The target is a bacterial class 2 adenylyl cyclase. Its binding site spans a patch of strands and the neighbouring loops and helices, and the binder is a 63-residue helical miniprotein.

Target sequence: MNTPEIEIKVLGVKPDQIKKDLRALGAKQTFAGLVKCLHFDRPGQPLHSKGKLFRLRRLEGKLGFPSKIEICYKGPKQIIDNCKVREEIETTVENPEQFEFIIKRLGFKITLDNEKIRESFSLENLHFDIDTYPKSPTYMEIEGKDSKSIDQILEKLNLTKYERSTESADELFQRLWPNIDLTWLKF

Starting binder: MLKGLSKEEKQKKAQELFEKYLKEGELSKAALYGQIANNPDLDEAFESEDEFYDKVFEWFKKQ

Structure prediction before any mutation:
């Protein structure tokens, strides 16, 4: 569960082409739908300043994929054996409105409320998320256990010429599209 | 795609198409029209959906 994983973003992918290529390699679709994301913090954003994240996501599945509501804590990033490591604690809730009421009474407020379209695929131990925000081009996230497997799949997908990034979505927007505020970005 | 409409009309129609394609699970089209609803200048920048998918990354880099 807390084993280091490598995630890379591949920028500028063409969504229909990449899905065709993934399916041709035998990947199975594991999600398709709208992802509504809330972040929570106290006034002054002490979690953010410490590199921590408190998040609720509503995953609204389409094409028969199930919907769910995820709660996640992410701890600060650490480097262990030259890998980025981040504690993640996740669960689900059935009543997000009551959850929000509870944490509001504990002094939390919403600090981010955005949406993206996500299509997810799985191939062996690799996971792919094809994401599109309302004001960004599509990019794909690939998660794997090591850089060798990521490099191999990038070659098979003919993606070695595309820009890669280890940035978070927030860091990526600040670098590439600094005039777009990801915080309140909705469809 | 939505040529001939005012910016306000493009936003309204694009929002309707976003909701339609999202409900249908046509997520690439939902993303396209959701983006047009958020920035109708995208509709004027491209002649077709195929052109949009081919060139949109470079378009965003120039904005």
């Amino acid at each position: 569960m807390n084993t280091p994983e490598i995630e890379i973003k591949v920028l500028g992918v063409k969504p229909d082409q990449i899905k065709k290529d993934l399916r041709a390699l035998g990947a199975k679709q594991t999600f398709a739908g709208l992802v509504k994301c809330l972040h929570f913090d106290r006034p002054g954003q002490p979690l953010h300043s410490k590199g921590k994240l408190f998040r609720l996501r509503r995953l609204e599945g389409k094409l028969g994929f199930p919907s769910k509501i995820e709660i996640c804590y992410k701890g600060p990033k650490q480097i262990i054996d030259n890998c980025k490591v981040r504690e993640e604690i996740e669960t689900t809730v059935e009543n997000p409105e009551q959850f929000e009421f509870i944490i509001k009474r504990l002094g939390f407020k919403i600090t981010l409320d955005n949406e993206k379209i996500r299509e997810s695929f799985s191939l062996e131990n690799l996971h792919f998320d094809i994401d599109t925000y309302p004001k960004s081009p599509t990019y794909m996230e690939i998660e794997g256990k090591d850089s060798k497997s990521i490099d191999q799949i990038l070659e098979k997908l003919n993606l070695t010429k595309y820009e890669r990034s280890t940035e978070s979505a927030d860091e990526l927007f600040q670098r590439l599209w600094p005039n777009i505020d990801l915080t309140w970005l909705k469809f | 795609m939505l040529k001939g409409l005012s910016k306000e009309e493009k936003q309204k129609k694009a929002q309707e198409l976003f909701e339609k394609y999202l409900k249908e699970g046509e997520l690439s089209k939902a993303a396209l029209y959701g983006q047009i609803a958020n920035n109708p200048d995208l509709d004027e920048a491209f002649e077709s959906e195929d052109e949009f998918y081919d060139k949109v990354f470079e378009w965003f880099k120039k904005q």

All structures and outcomes here are computed predictions, untested by experiment. Each mutation is made in the binder, and each mutant is compared with the parent sequence, the best design so far.

Is predicted binding increased, decreased or unchanged by Glu24 to Ile, Gly25 to Ala, Leu27 to Gln and Asn38 to Gln?

Result: Greatly decreased. In the parent sequence, Leu27 rests on target Ala32, Gly33, Ile117 and Glu119. Polar glutamine may suit this mostly nonpolar patch poorly, but the mutant cannot be placed reliably, so the cause is uncertain.

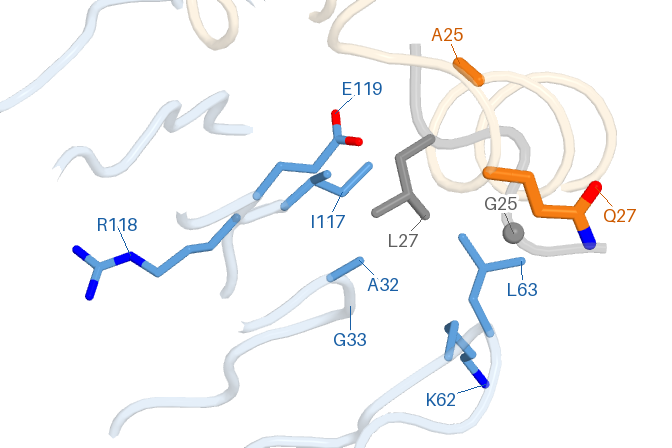
Leu27 to Gln and Gly25 to Ala, overlaid on the parent's pose near target Ala32, Leu63 and Ile117, with old side chains gray, new ones orange and target residues blue. Here and below, any dashes link polar atoms that lie close in one sampled model; a bond that most other predictions lack is treated as absent in the text.

With Ala30 to Leu and Phe57 to Gln, would you expect a stronger or weaker binder?

Result: Much weaker, as predicted. Leu30 reaches target Ile117, but binder Leu27 loses that contact. In the binder's fourth helix, Gln57 keeps target Gly12 and Pro137 while losing Leu11, suggesting that a ring covers this surface better.

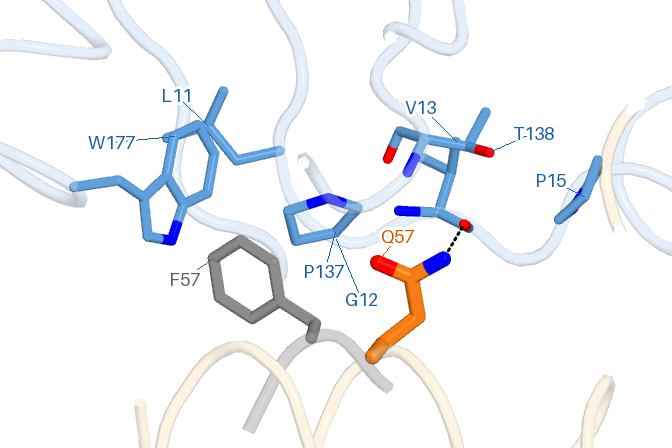
Phe57 to Gln beside target Leu11, Gly12 and Pro137.

Do Leu27 to Ile and Ser28 to Tyr leave predicted binding intact?

Result: No, they impair it severely. In the binder's second helix, Ile27 meets target Lys62 and Glu119 but leaves Ala32, Gly33 and Ile117. Bulky Tyr28 loses serine's hydrogen bonds to target Asp16 and Lys19. Either loss could matter.

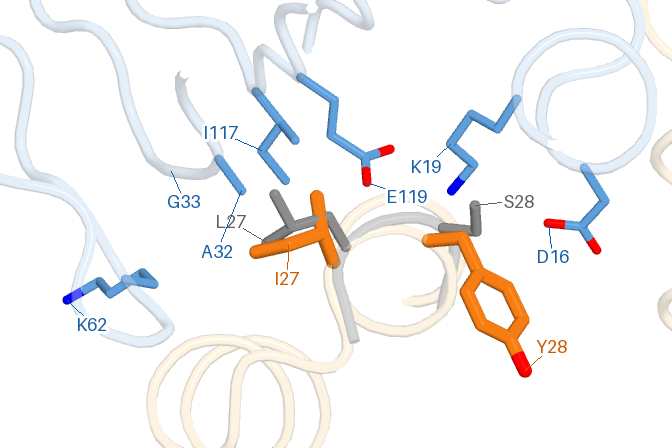
Leu27 to Ile and Ser28 to Tyr beside target Asp16, Lys19 and Ile117.

Pick the word for predicted binding after Phe18 to Ile and Gln35 to Met: stronger or weaker?

Result: Weaker, by a wide margin. Ile18, in the first helix, still touches target Phe187. Met35 lies against target Ser136 but cannot donate glutamine's hydrogen bond to its backbone, a plausible cost.

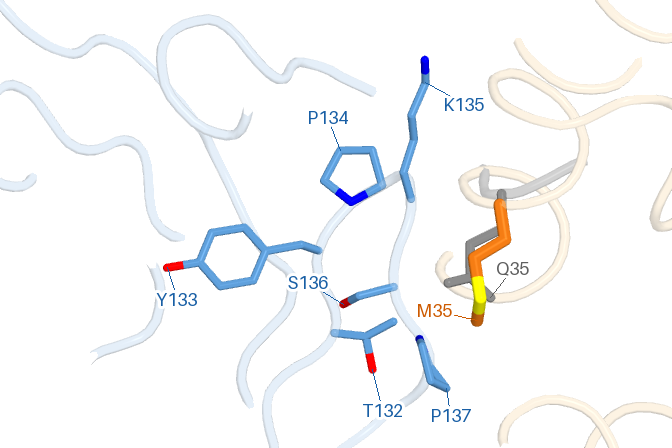
Gln35 to Met beside target Thr132 and Ser136.

Your budget covers only mutants predicted to improve binding. Does one with Gly25 to Met, Gln35 to Leu, Phe60 to Met and Gln63 to Asp qualify?

Result: It doesn't; predicted binding falls sharply. No dependable pose emerges. The mutations remove the amide that bonds to target Ser136 and the ring lying on target Lys135, Ser136, Pro137, Trp177 and Ile180, and both may contribute.

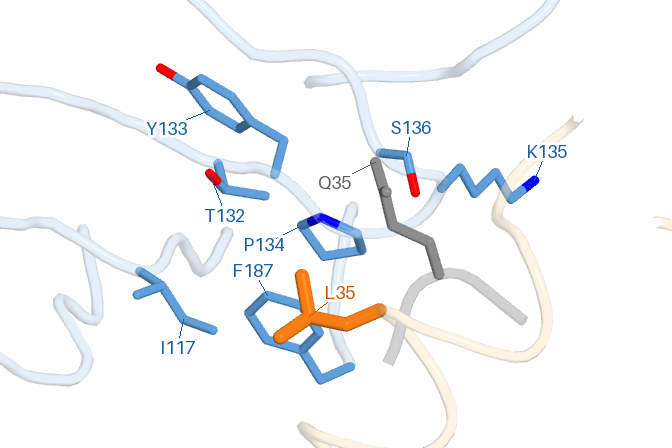
Gln35 to Leu beside target Thr132 and Ser136.

Is the predicted effect of Asn38 to Gln and Phe60 to Tyr increased, decreased or unchanged binding?

Result: Increased. The longer Gln38 keeps target Pro134 and Lys135 and adds a hydrogen bond to the backbone of target Lys186. Tyr60 retains the ring's contacts except target Ile180. The new bond may help, although binder Gln35 loses its own. Both mutations enter the parent sequence.

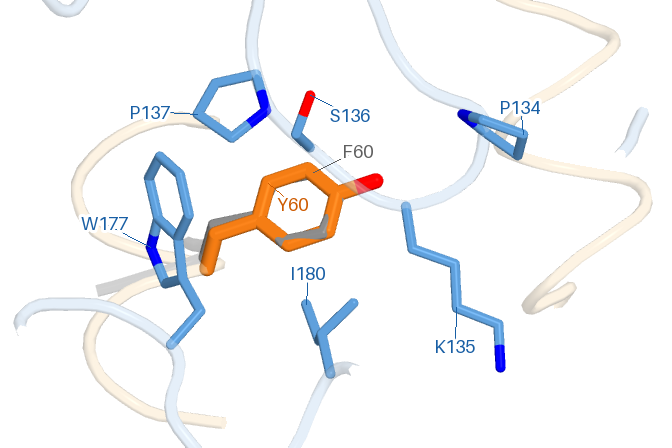
Phe60 to Tyr beside target Lys135, Pro137 and Trp177.

If Leu27 to Ser, Gln35 to Asn, Tyr53 to Trp and Tyr60 to Asn were made, would you call the binder stronger or weaker?

Result: Far weaker in the prediction. Ser27 keeps only target Glu119, and Asn60 loses target Trp177. Both asparagines hydrogen-bond to the target backbone and Trp53 adds target Lys14, but these gains apparently cannot replace the lost packing.

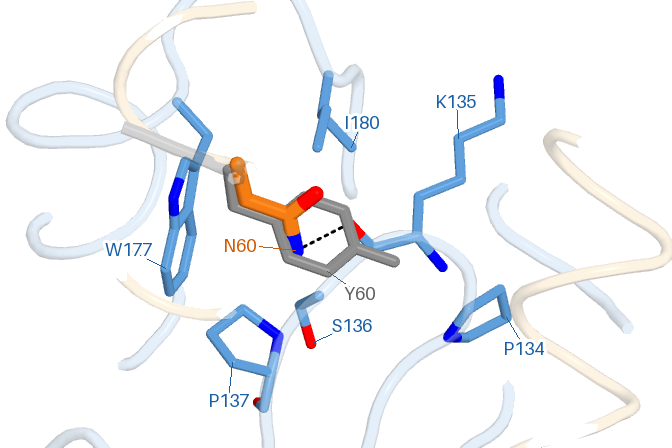
Tyr60 to Asn beside target Lys135, Pro137 and Trp177.

Does modelled binding stay intact with Tyr53 to Phe and Tyr60 to Ile?

Result: No, it is impaired. Phe53 still sits on target Pro15, whereas Ile60 loses target Lys135. A branched side chain may cover this loop less well than a flat ring, though the hydroxyl lost from binder position 53 could also count.

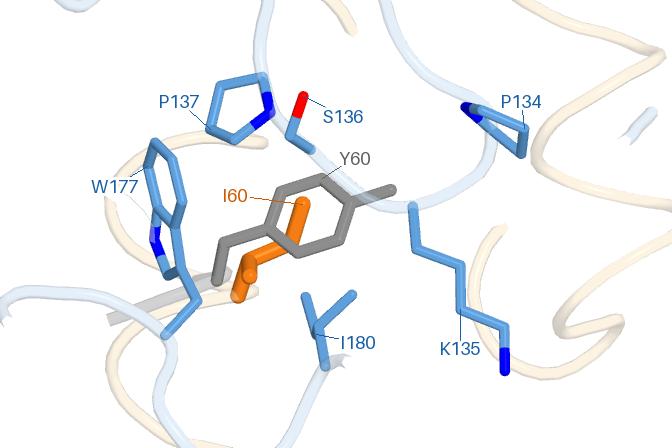
Tyr60 to Ile beside target Lys135, Ser136 and Pro137.

Which word fits predicted binding with Leu27 to Phe, Gln35 to Ala, Gln38 to Lys and Phe57 to Glu: stronger or weaker?

Result: Weaker. The binder shifts, and Phe27 gains target Lys62 and Leu63. Ala35 loses target Thr132, and Lys38 loses the bond to target Lys186. Glu57 hydrogen-bonds to target Trp177 but gives up Leu11, Gly12, Pro137 and Leu176, a nonpolar surface probably ill suited to a charge.

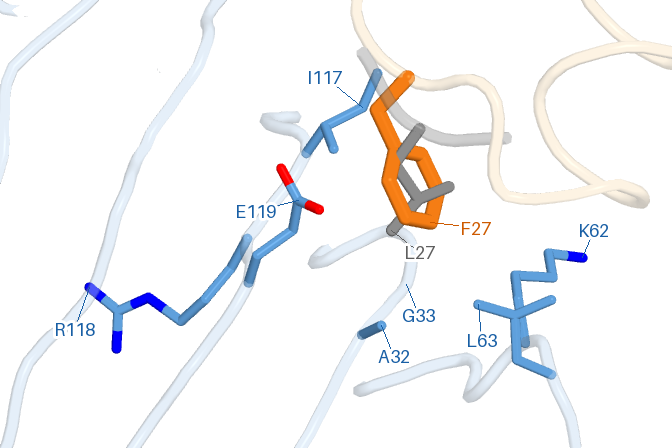
Leu27 to Phe beside target Lys62, Leu63 and Ile117.

If only predicted improvements earn funding, does a mutant with Leu22 to Phe, Gln35 to Lys, Asp54 to Thr and Phe57 to Leu qualify?

Result: It doesn't; expected binding drops steeply. Threonine cannot keep Asp54's salt bridge with target Lys14, and leucine offers less surface than Phe57. Without a trustworthy pose, these remain possible explanations only.

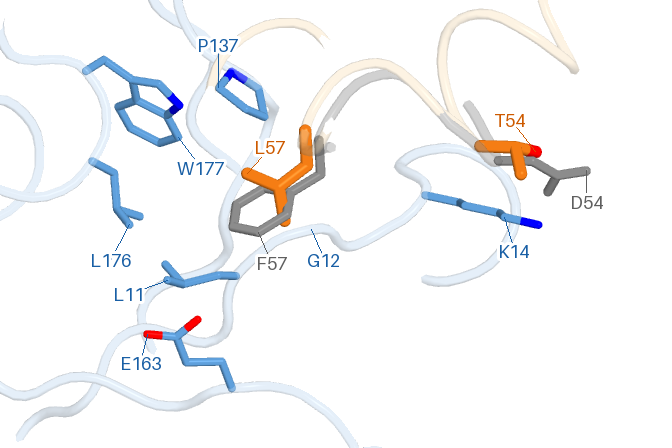
Phe57 to Leu and Asp54 to Thr beside target Leu11, Lys14 and Pro137.

How would you classify predicted binding after Gly25 to Asp and Gln35 to Ile: increased, decreased or unchanged?

Result: Greatly decreased. Asp25, in a binder loop, gains a hydrogen bond to the backbone of target Leu63, and Ile35 keeps target Thr132. The cost may lie elsewhere: binder Ser28 and Gln38 lose bonds to target Asp16 and Lys186, and binder Glu49 approaches the similarly charged Asp16.

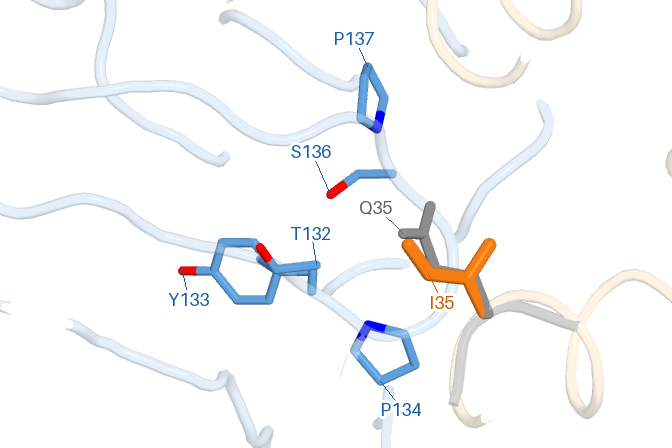
Gln35 to Ile beside target Thr132 and Pro134.

Would Leu27 to Met and Val56 to Ala give a stronger or weaker binder?

Result: Stronger, as modelled. Flexible, nonpolar Met27 keeps all of leucine's contacts and adds target Lys62, while position 56 only grazes target Pro137 before and after. Binder Gln35 also now bonds to the backbone of target Tyr133 and Ser136. Either gain may help, and both mutations are carried forward.

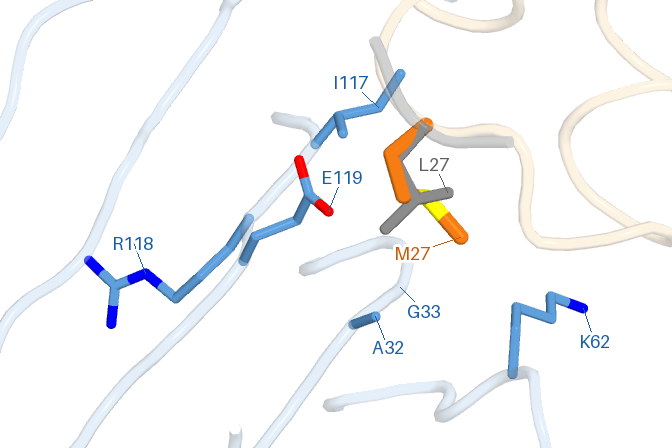
Leu27 to Met beside target Ala32, Lys62 and Ile117.

Do Phe18 to Trp, Met27 to Gln, Gln35 to Ile and Tyr60 to Ser leave predicted binding intact?

Result: No, they impair it badly. The bound arrangement is uncertain. Together, the mutations remove a nonpolar contact on the target's strands, the amide bonding to its loop and the ring against target Trp177, so several losses may combine.

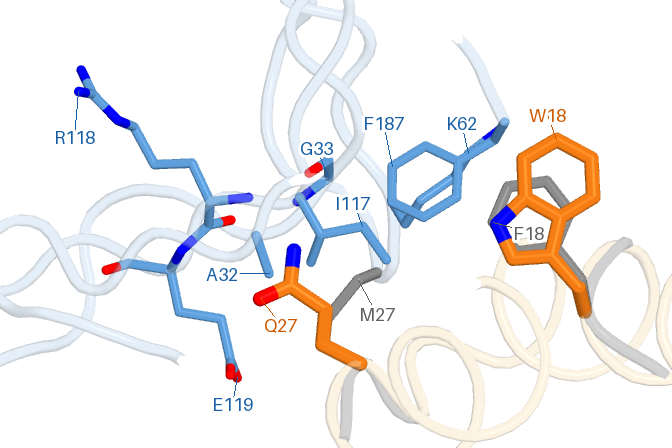
Met27 to Gln and Phe18 to Trp, overlaid on the parent's pose near target Ile117 and Phe187.

Choose a word for predicted binding with Leu22 to Phe and Gln35 to His: stronger or weaker?

Result: Much weaker. The local contacts do not explain it, since Phe22 adds target Gly33 and His35 preserves glutamine's backbone bonds. Elsewhere, binder Ser28 loses its bond to target Lys19 and binder Glu49 nears target Asp16, possibly causing repulsion.

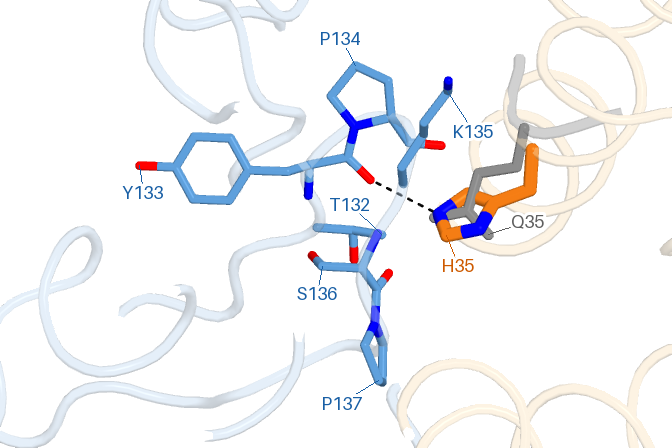
Gln35 to His beside target Tyr133, Pro134 and Ser136.

On a budget reserved for predicted gains, does a mutant with Glu51 to Asp, Tyr53 to Trp, Asp54 to Glu and Phe57 to Tyr qualify?

Result: It qualifies; predicted binding goes up. Tyr57 keeps the ring on target Leu11, Gly12 and Pro137 and adds a hydrogen bond to target Glu163. Trp53 settles on target Pro15, which tyrosine only brushes in the parent sequence. Glu54 preserves the salt bridge, and Asp51 makes no lasting contact. No single mutation can take the credit, and all four are kept.

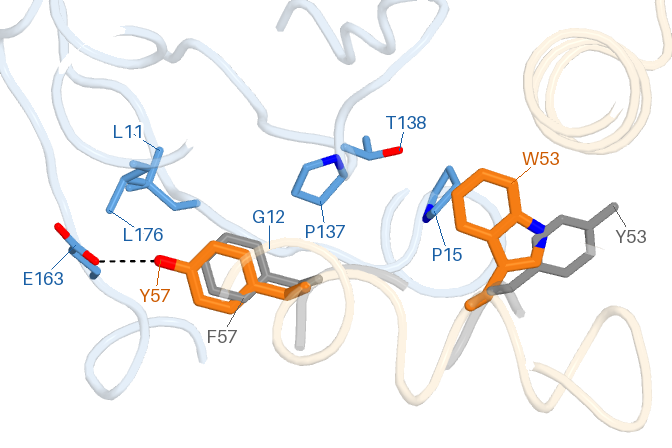
Phe57 to Tyr and Tyr53 to Trp beside target Pro15, Pro137 and Glu163.

Is predicted binding increased, decreased or unchanged with Ser28 to Asn and Tyr57 to His?

Result: Essentially unchanged. Asn28 keeps the bond to target Asp16, adds one to Lys19 and touches Pro15. His57 loses target Leu11 and Glu163, and binder Glu54 loses its salt bridge. Gains and losses may cancel, and the parent sequence stays.

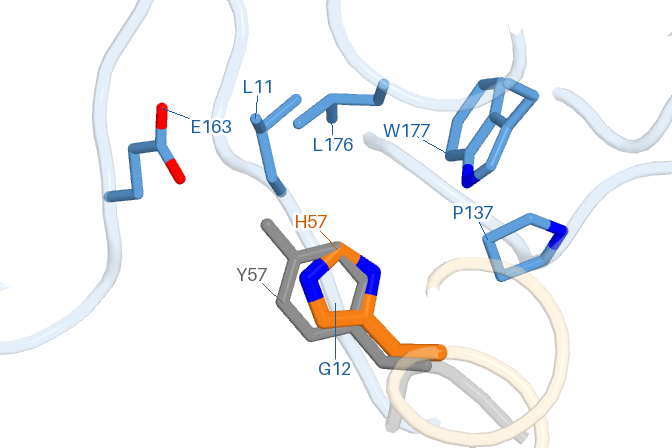
Tyr57 to His beside target Leu11, Pro137 and Glu163.

The best design combines Leu27 to Met, Asn38 to Gln, Glu51 to Asp, Tyr53 to Trp, Asp54 to Glu, Val56 to Ala, Phe57 to Tyr and Phe60 to Tyr. It is predicted to bind far better than the start, with a confidently modelled interface.

Final binder: MLKGLSKEEKQKKAQELFEKYLKEGEMSKAALYGQIAQNPDLDEAFESEDDFWEKAYEWYKKQ

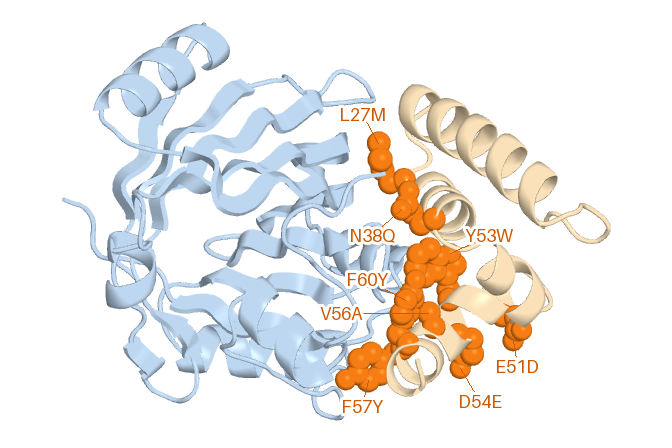
The final complex, with the target pale blue, the binder pale orange and side chains that differ from the start as orange spheres.

Against this target, the predictions favor nonpolar packing bordered by hydrogen bonds, although no mutation is tested alone. In the binder's first helix, Phe18 meets target Phe187, and Leu22 meets target Leu34 and Lys62. In the second, they favor methionine or leucine at 27 against the target's strands, a small polar residue at 28 near target Asp16, and glutamines at 35 and 38 to bond with loop backbones, while Ala31 rests on target Thr132. In the fourth, they favor an acid at 54 for target Lys14 and aromatic rings at 53, 57 and 60, facing target Pro15, Leu11 and Trp177 respectively.

The predictions discourage polar residues at binder position 27, nonaromatic residues at 57 or 60, and bringing an acid close to target Asp16. Every mutant replacing binder Gln35 also fares worse. New contacts alone do not ensure better predicted binding: the favored designs add them while keeping most of the existing packing.